# Design review of a minibinder against U-box domain-containing protein 3

The target is U-box domain-containing protein 3 from Mesangiospermae, possibly a single domain of it: MVDKAVALLANLSTIAEGRLAIAREGGIPLLVEIVESGSRRGKENAASILLQLCLHNSKYCTLVLQEGAVPPLVALSQSGTPRAKEKV

The starting design is a 94-residue minibinder: SPKEVAEFLKREFDEIIDDLMDLLENIEKKSSEEVLERLERIKSGLINILIDFERLFEEVEDPELKREIRIDIKITKLIIALIDVLERLQKKKQ

The two are predicted to dock like this:
Amino acid sequence: MVDKAVALLANLSTIAEGRLAIAREGGIPLLVEIVESGSRRGKENAASILLQLCLHNSKYCTLVLQEGAVPPLVALSQSGTPRAKEKV
Amino acid sequence: SPKEVAEFLKREFDEIIDDLMDLLENIEKKSSEEVLERLERIKSGLINILIDFERLFEEVEDPELKREIRIDIKITKLIIALIDVLERLQKKKQ
């Protein structure tokens, strides 16, 4: 159920209004929590959404970093999936 | 049992999300009126699930299950809000 929801959110994050809604509705803290404690697929999808937010808007990237996303994203990246464009 | 109720709600959630994904994949084949009607039905189902999760959250004492339900509530609320966005976008396609 978390995995399915995050897959839907990933699809919606390709749309500007989807990204805005995710950020406005508390999606950033939630996605960080999923990257920390979710399943492998859930972690990968949540990380993809966070990256999409960062690439689109530096304000969202700031919020992502404020939520402490860097340690869990670094841990996830060590599974061999490159995804980090650091905006720090 | 609270855990069985939580698993039931998660299965219902998954079915509703499958319905939403199917709608989005076939959105070009349906009238705007049909799309909006389906979105309202999906939203109503998710709101009912949210109410049940919130009641369950207040009754559960097991910290691990309580945390799991809290995440489920946040996800459900986010998707409900996103359905509102989809409805607004669909109405603009007039």

The site is mostly helical. Target residues A5, L8, L9, L12, I22 and L30 form a hydrophobic surface, accompanied by target M1 in a loop and the charged target residues K4, E17, E25 and E33. Binder helix 1 lies against the target's N-terminal stretch, while helix 3 runs across the site from target E33 to target E17. All structures and changes in binding here come from prediction, not measurement.

Each variant is compared with the parent, the best design at that point. Residues belong to the binder unless marked as the target's.

1. L20Q, I79Y, L82F and L86I together are predicted to be deleterious, so the starting design remains the parent. In helix 1, Q20 gives up leucine's contact with target L8. In helix 3, Y79 keeps target L8 but loses target A5, and F82 trades target A21 and I22 for target L9. The aromatic rings may be too bulky for this surface, though their effect cannot be separated from the other mutations.

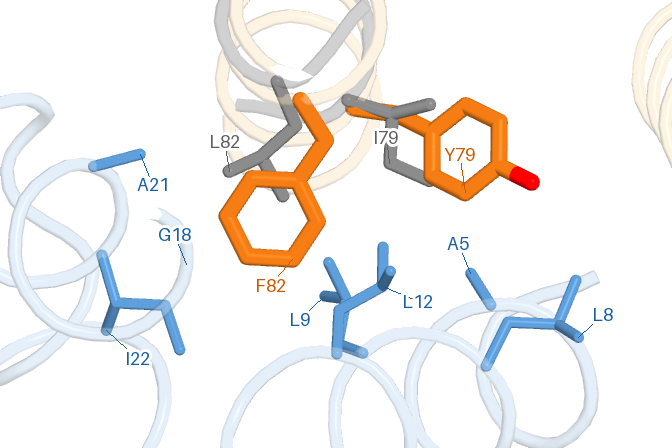
L82F and I79Y near target A5, L8, L9, L12, A21 and I22, with old side chains gray, new ones orange and target residues blue. Each close-up shows one of several predicted models, with close polar atoms joined by dashes; a bond that most other predictions lack is treated as absent in the text.

2. L20E, R70P, K74R and A81M are predicted to be neutral and are not kept. P70 loses the salt bridge to target E33, but R74 forms one while still touching target L30, which may compensate. E20 and M81 retain their predecessors' contacts with target L8 and E25, respectively. Proline usually strains a helix, yet no net cost appears.

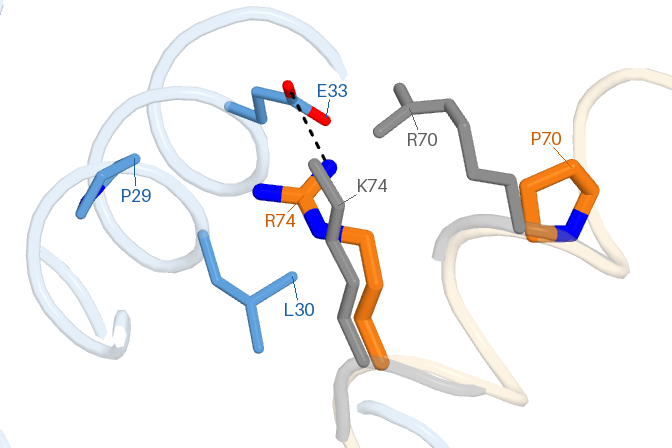
K74R and R70P beside target P29, L30 and E33.

3. Pairing I75L with L82V is expected to make little difference, and the parent stands. L75 adds target A5 to the existing contacts with target V2 and L30. The shorter V82 still meets target L12 but no longer reaches target A21 or I22. A gain and a loss may cancel, or neither may matter much.

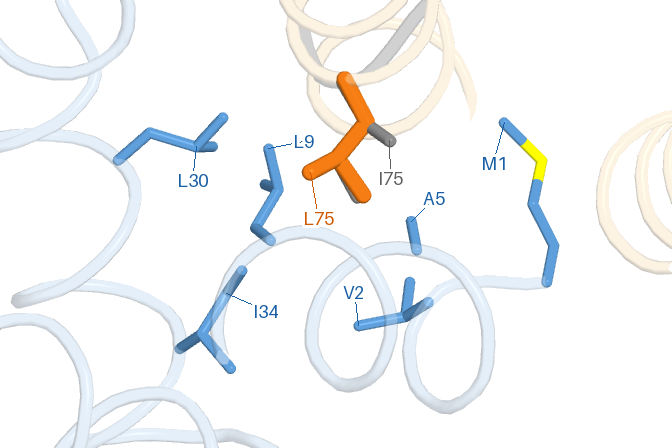
I75L among target V2, A5, L9 and L30.

4. The combination L46F, K74Q, I75L and L82D is predicted to be beneficial and becomes the parent. L75 again picks up target A5, Q74 stays against target L30, and position 46 in helix 2 remains off the interface. D82 keeps target L12 and exchanges target A21 and I22 for target G18. Meanwhile L78 gains target I22 and I79 gains target L9. Helix 3 may be seating more snugly, but no single mutation can take the credit.

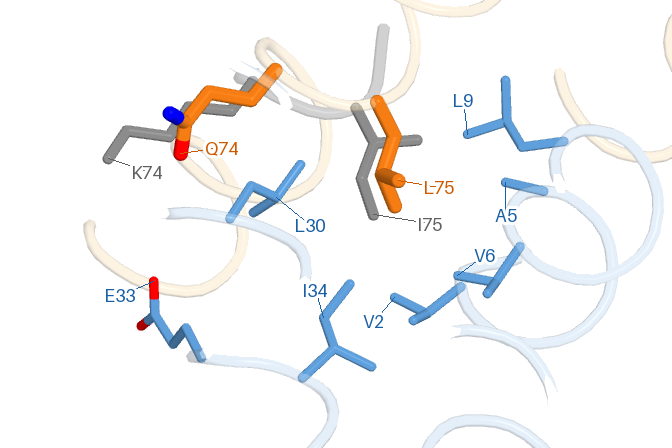
I75L and K74Q with target V2, A5, L30 and E33.

5. E4A with D72N is expected to help, and both are carried forward. Position 4 has no lasting target contact in either form, and N72 rests against target M1 as D72 did. A neutral amide might suit the neighboring methionine, or alanine might stabilize helix 1, but the contacts do not explain the gain.

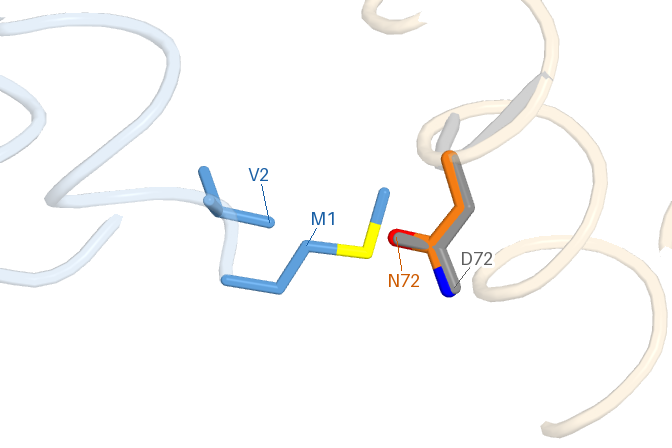
D72N next to target M1 and V2.

6. F13Y and R70I are expected to hurt and are dropped. Y13 preserves phenylalanine's contacts with target M1 and A5, whereas I70 cannot form arginine's salt bridge to target E33. Unlike in variant 2, no replacement bridge appears, so this loss is a plausible cause. The added hydroxyl could also contribute.

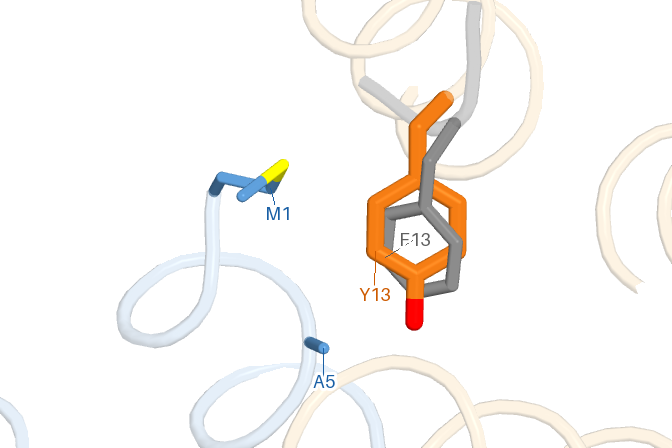
F13Y beside target M1 and A5.

7. Together, F53L and R88H are predicted to be deleterious, leaving the parent unchanged. F53 reaches from helix 2 to target M1, which the smaller leucine only grazes. H88 loses arginine's marginal contact with target E17. Thinner cover over the methionine or weaker attraction to the glutamate could be responsible.

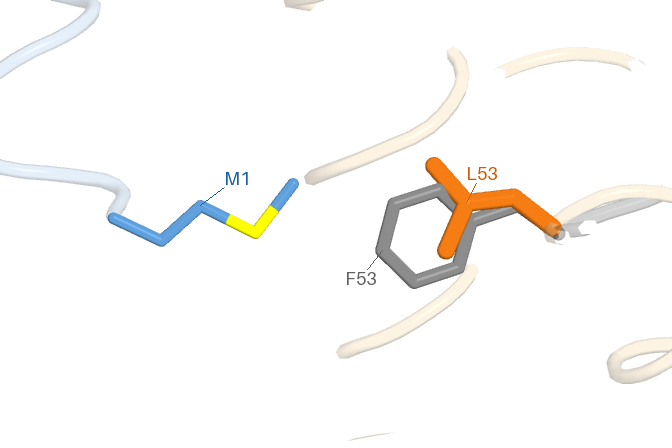
F53L and target M1.

8. I17M, Q74N, V85E and L86M are predicted to be strongly deleterious, and none is kept. M17 shifts from target K4 to target A5 and L8, while I79 loses target L8. N74 and M86 keep their partners, target L30 and L12. E85 leaves target E17 for a salt bridge with target R24, and D82 loses target G18. The new bridge evidently cannot rescue the variant, perhaps because the surrounding packing is disturbed.

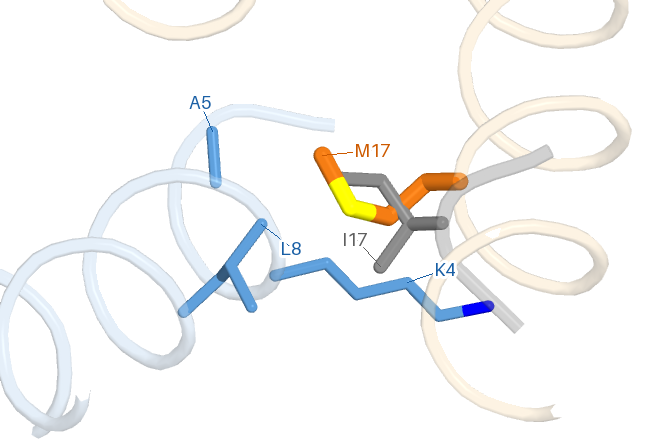
I17M near target K4, A5 and L8.

9. The set N72F, L78T, L86Y and L89F is expected to hurt badly and is discarded. The complex cannot be modelled reliably, so the new contacts are unknown. In the parent, L78 nestles among target L9, I22, E25 and G27, while N72 meets target M1, L86 meets target L12 and L89 skims target I15 and E17. A small polar threonine may fill leucine's place poorly, and the added rings may crowd the interface.

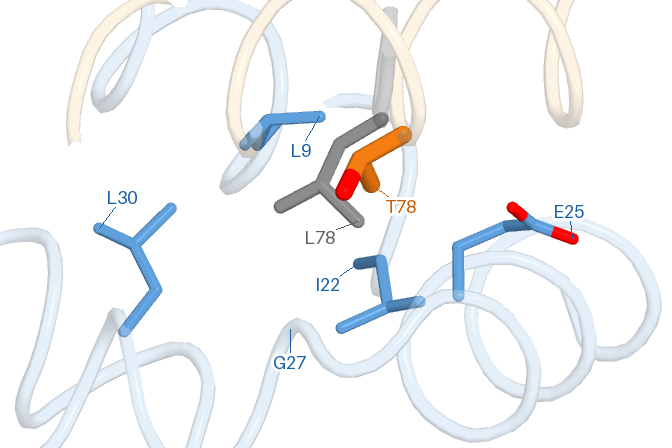
L78T with target L9, I22, E25, G27 and L30.

10. F13V plus L78V is predicted to be deleterious, so the parent stays. V13 holds target M1 but loses target A5, and V78 loses target G27 while retaining target L9, I22 and E25. F53 also parts from target M1. Valine is shorter than either original and less favorable in helices, so both reach and helix stability may suffer.

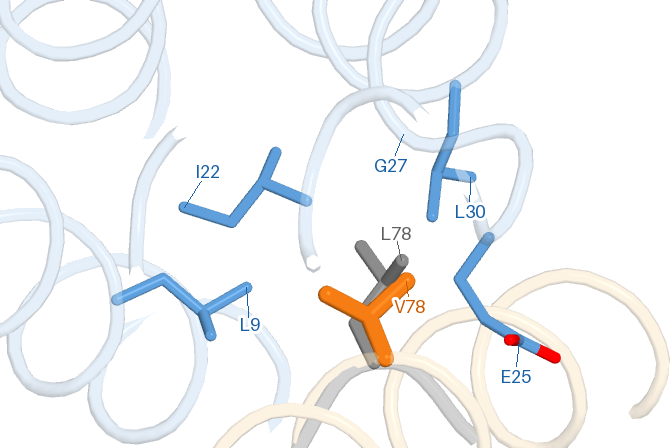
L78V among target L9, I22, E25 and G27.

11. A4E, N48A, N72D and D82L are expected to hurt and are not adopted. Positions 4 and 48 lie off the interface, and D72 still touches target M1. L82 adds target L9 and A21, but L78 loses target G27, I79 loses target L9 and L86 loses target L12. Leucine may gain its contacts at its neighbors' expense. However, this set also undoes variant 5, which could itself account for the decline.

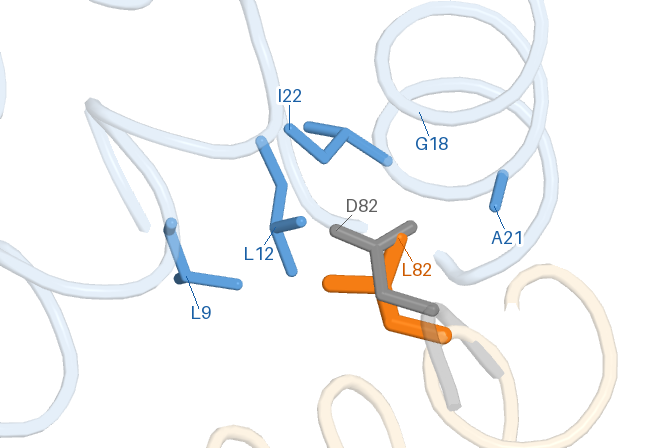
D82L near target L9, L12, G18 and A21.

12. F13L and L86V are predicted to be neutral, and the parent is retained. L13 keeps target M1 without reaching target A5, F53 loses target M1, and V86 only brushes target L12. In possible compensation, I17 takes up target A5, and D14 touches target M1 and forms a salt bridge with target K4. A ring at position 13 therefore seems dispensable in this setting.

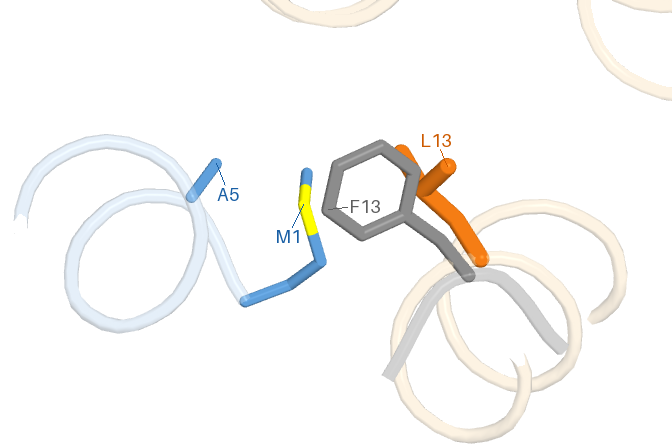
F13L next to target M1 and A5.

13. Combining K10V, R70N, A81I and L86Y is predicted to be highly deleterious, and the variant is set aside. V10 and I81 maintain contact with target M1 and E25, respectively. N70 forfeits the salt bridge to target E33, and Y86 replaces leucine's packing against target L12 with glancing contacts to target L8 and L12. L78 also loses target I22 and D82 loses target G18, suggesting that added bulk unsettles helix 3.

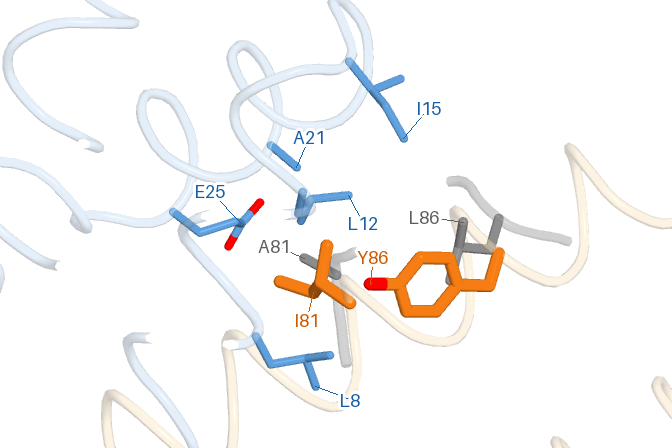
L86Y and A81I with target L8, L12, I15, A21 and E25.

14. A6L, K10E, E28D and N72D are expected neither to help nor to hurt, and are not carried forward. Positions 6 and 28 remain clear of the target, while E10 and D72 both stay against target M1. Aspartate at position 72 is thus tolerated in this company, although another mutation could be masking a cost.

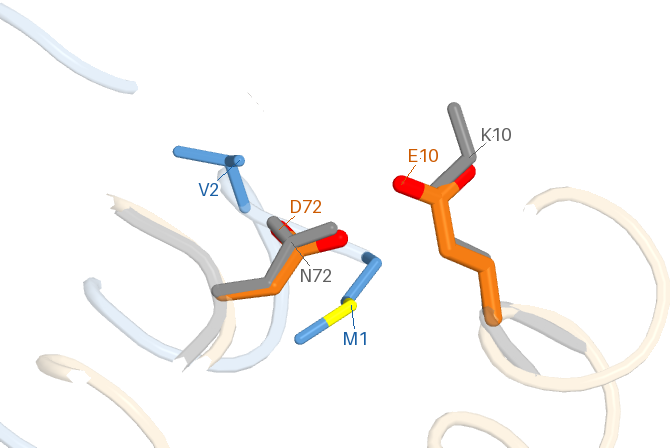
N72D and K10E beside target M1 and V2.

15. V5T, K10E, M21Q and K77R are predicted to be beneficial, and this variant becomes the parent. E10 touches target M1 as lysine did, Q21 loses methionine's contact with target L8, and positions 5 and 77 have no persistent contact before or after. The contacts offer no explanation. A more negative helix 1 might complement target K4, but K10E also appears in the neutral variant 14.

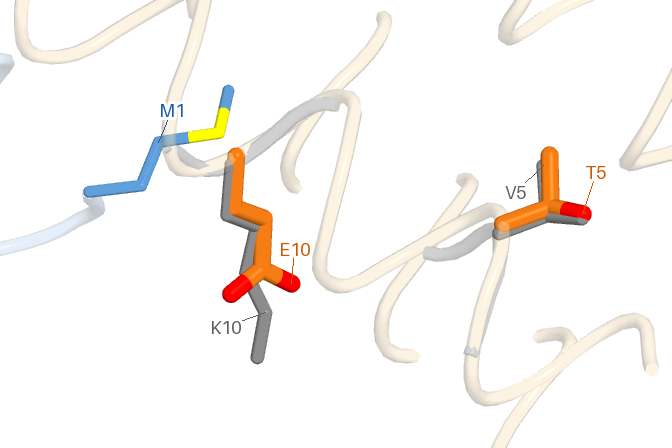
K10E and V5T with target M1.

16. E10K, F13L, L20E and D82E are expected to hurt substantially, so the parent holds. K10 makes only faint contact with target M1, L13 loses target A5, and E20 puts a charge against hydrophobic target L8. The longer E82 keeps target L12 but loses target G18, while I79 and L86 lose target L9 and L12, respectively. F13L and L20E each occur in neutral variants, which points tentatively to D82E, E10K or a combined effect.

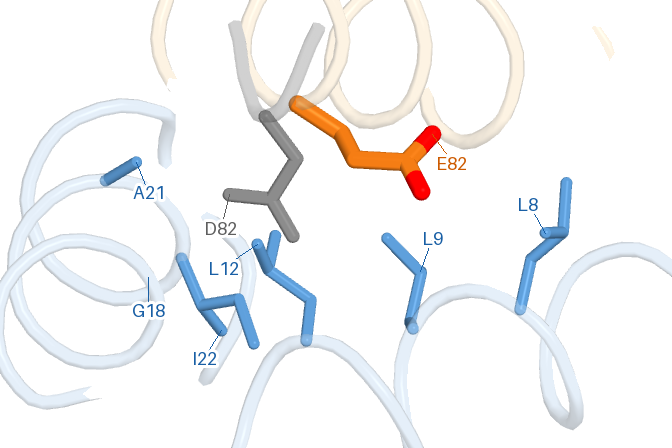
D82E near target L9, L12, G18 and A21.

17. F13I, R70K, D82S and V85T are predicted to be strongly deleterious and are rejected. I13 loses target A5, and T85 stays on target E17. K70 keeps the positive charge but not the salt bridge to target E33, perhaps lacking arginine's reach. S82 exchanges aspartate's packing against target L12 and G18 for slight contact with target L9, L12 and A21. R67 also loses its hydrogen bond to target S37, so losses may accumulate along helix 3.

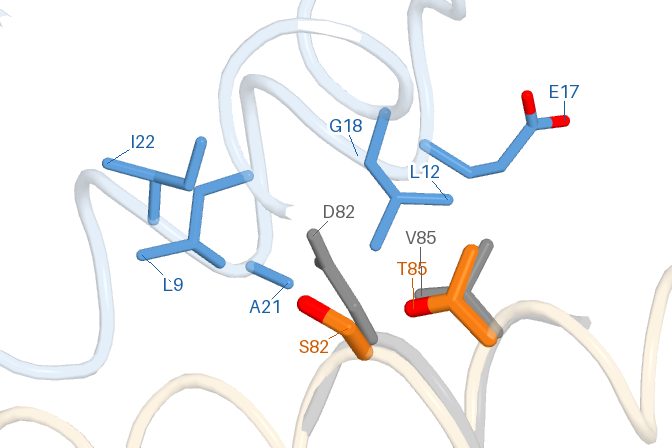
D82S and V85T among target L9, L12, E17, G18 and A21.

18. The set L20E, L24M, R67Y and L78V is expected to hurt greatly and is not kept. E20 remains against target L8, while M24 loses light contacts with target L8 and L12. Y67 preserves the hydrogen bond to target S37 but not the salt bridge to target E33. V78 retains target L9 and I22 but falls short of target E25 and G27. The lost charge pair and shorter side chain are both plausible causes, the latter echoing variant 10.

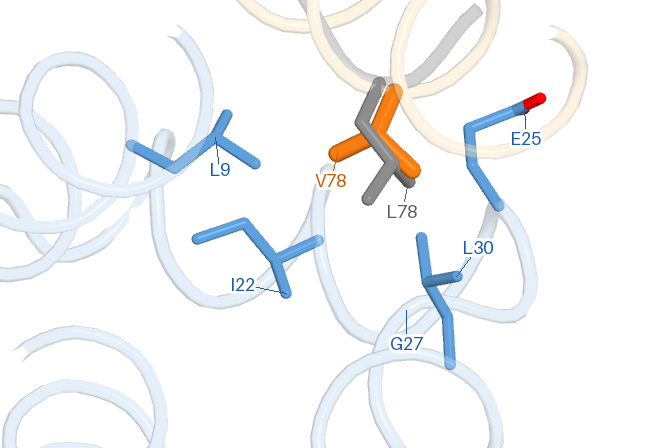
L78V beside target L9, I22, E25, G27 and L30.

The best design overall is variant 15, which is predicted to be a large improvement on the start. It carries L46F, K74Q, I75L and L82D from variant 4, E4A and D72N from variant 5, and its own V5T, K10E, M21Q and K77R. Its interface is modelled with confidence.

Final sequence: SPKATAEFLEREFDEIIDDLQDLLENIEKKSSEEVLERLERIKSGFINILIDFERLFEEVEDPELKREIRINIQLTRLIIADIDVLERLQKKKQ

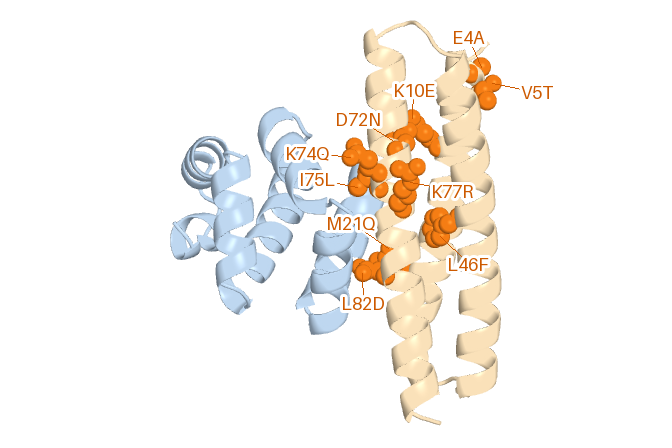
The whole final complex, with the target pale blue, the binder pale orange and side chains that differ from the start as orange spheres.

The predictions favor a hydrophobic core carried by helix 3: L75 against target V2, A5 and L30, L78 against target L9 and I22, I79 against target A5, L8 and L9, and L86 against target L12. F13 and F53 cover target M1, and I17 and L20 cover target L8. Leucine can serve at position 13 in at least one setting. At position 82, aspartate beside target L12 and G18 is the best-supported choice, although it is never tested alone.

Around that core, the predictions favor complementary charges: R67 and R70 for target E33, D18 for target K4, and R88 for target E17. They disfavor variants that shorten L78, put aromatic rings at positions 79, 82 or 86, replace D82, or remove an arginine bridge to target E33 without supplying another. Because every variant combines mutations, these preferences are inferences, firmest where they recur, as at positions 70 and 78.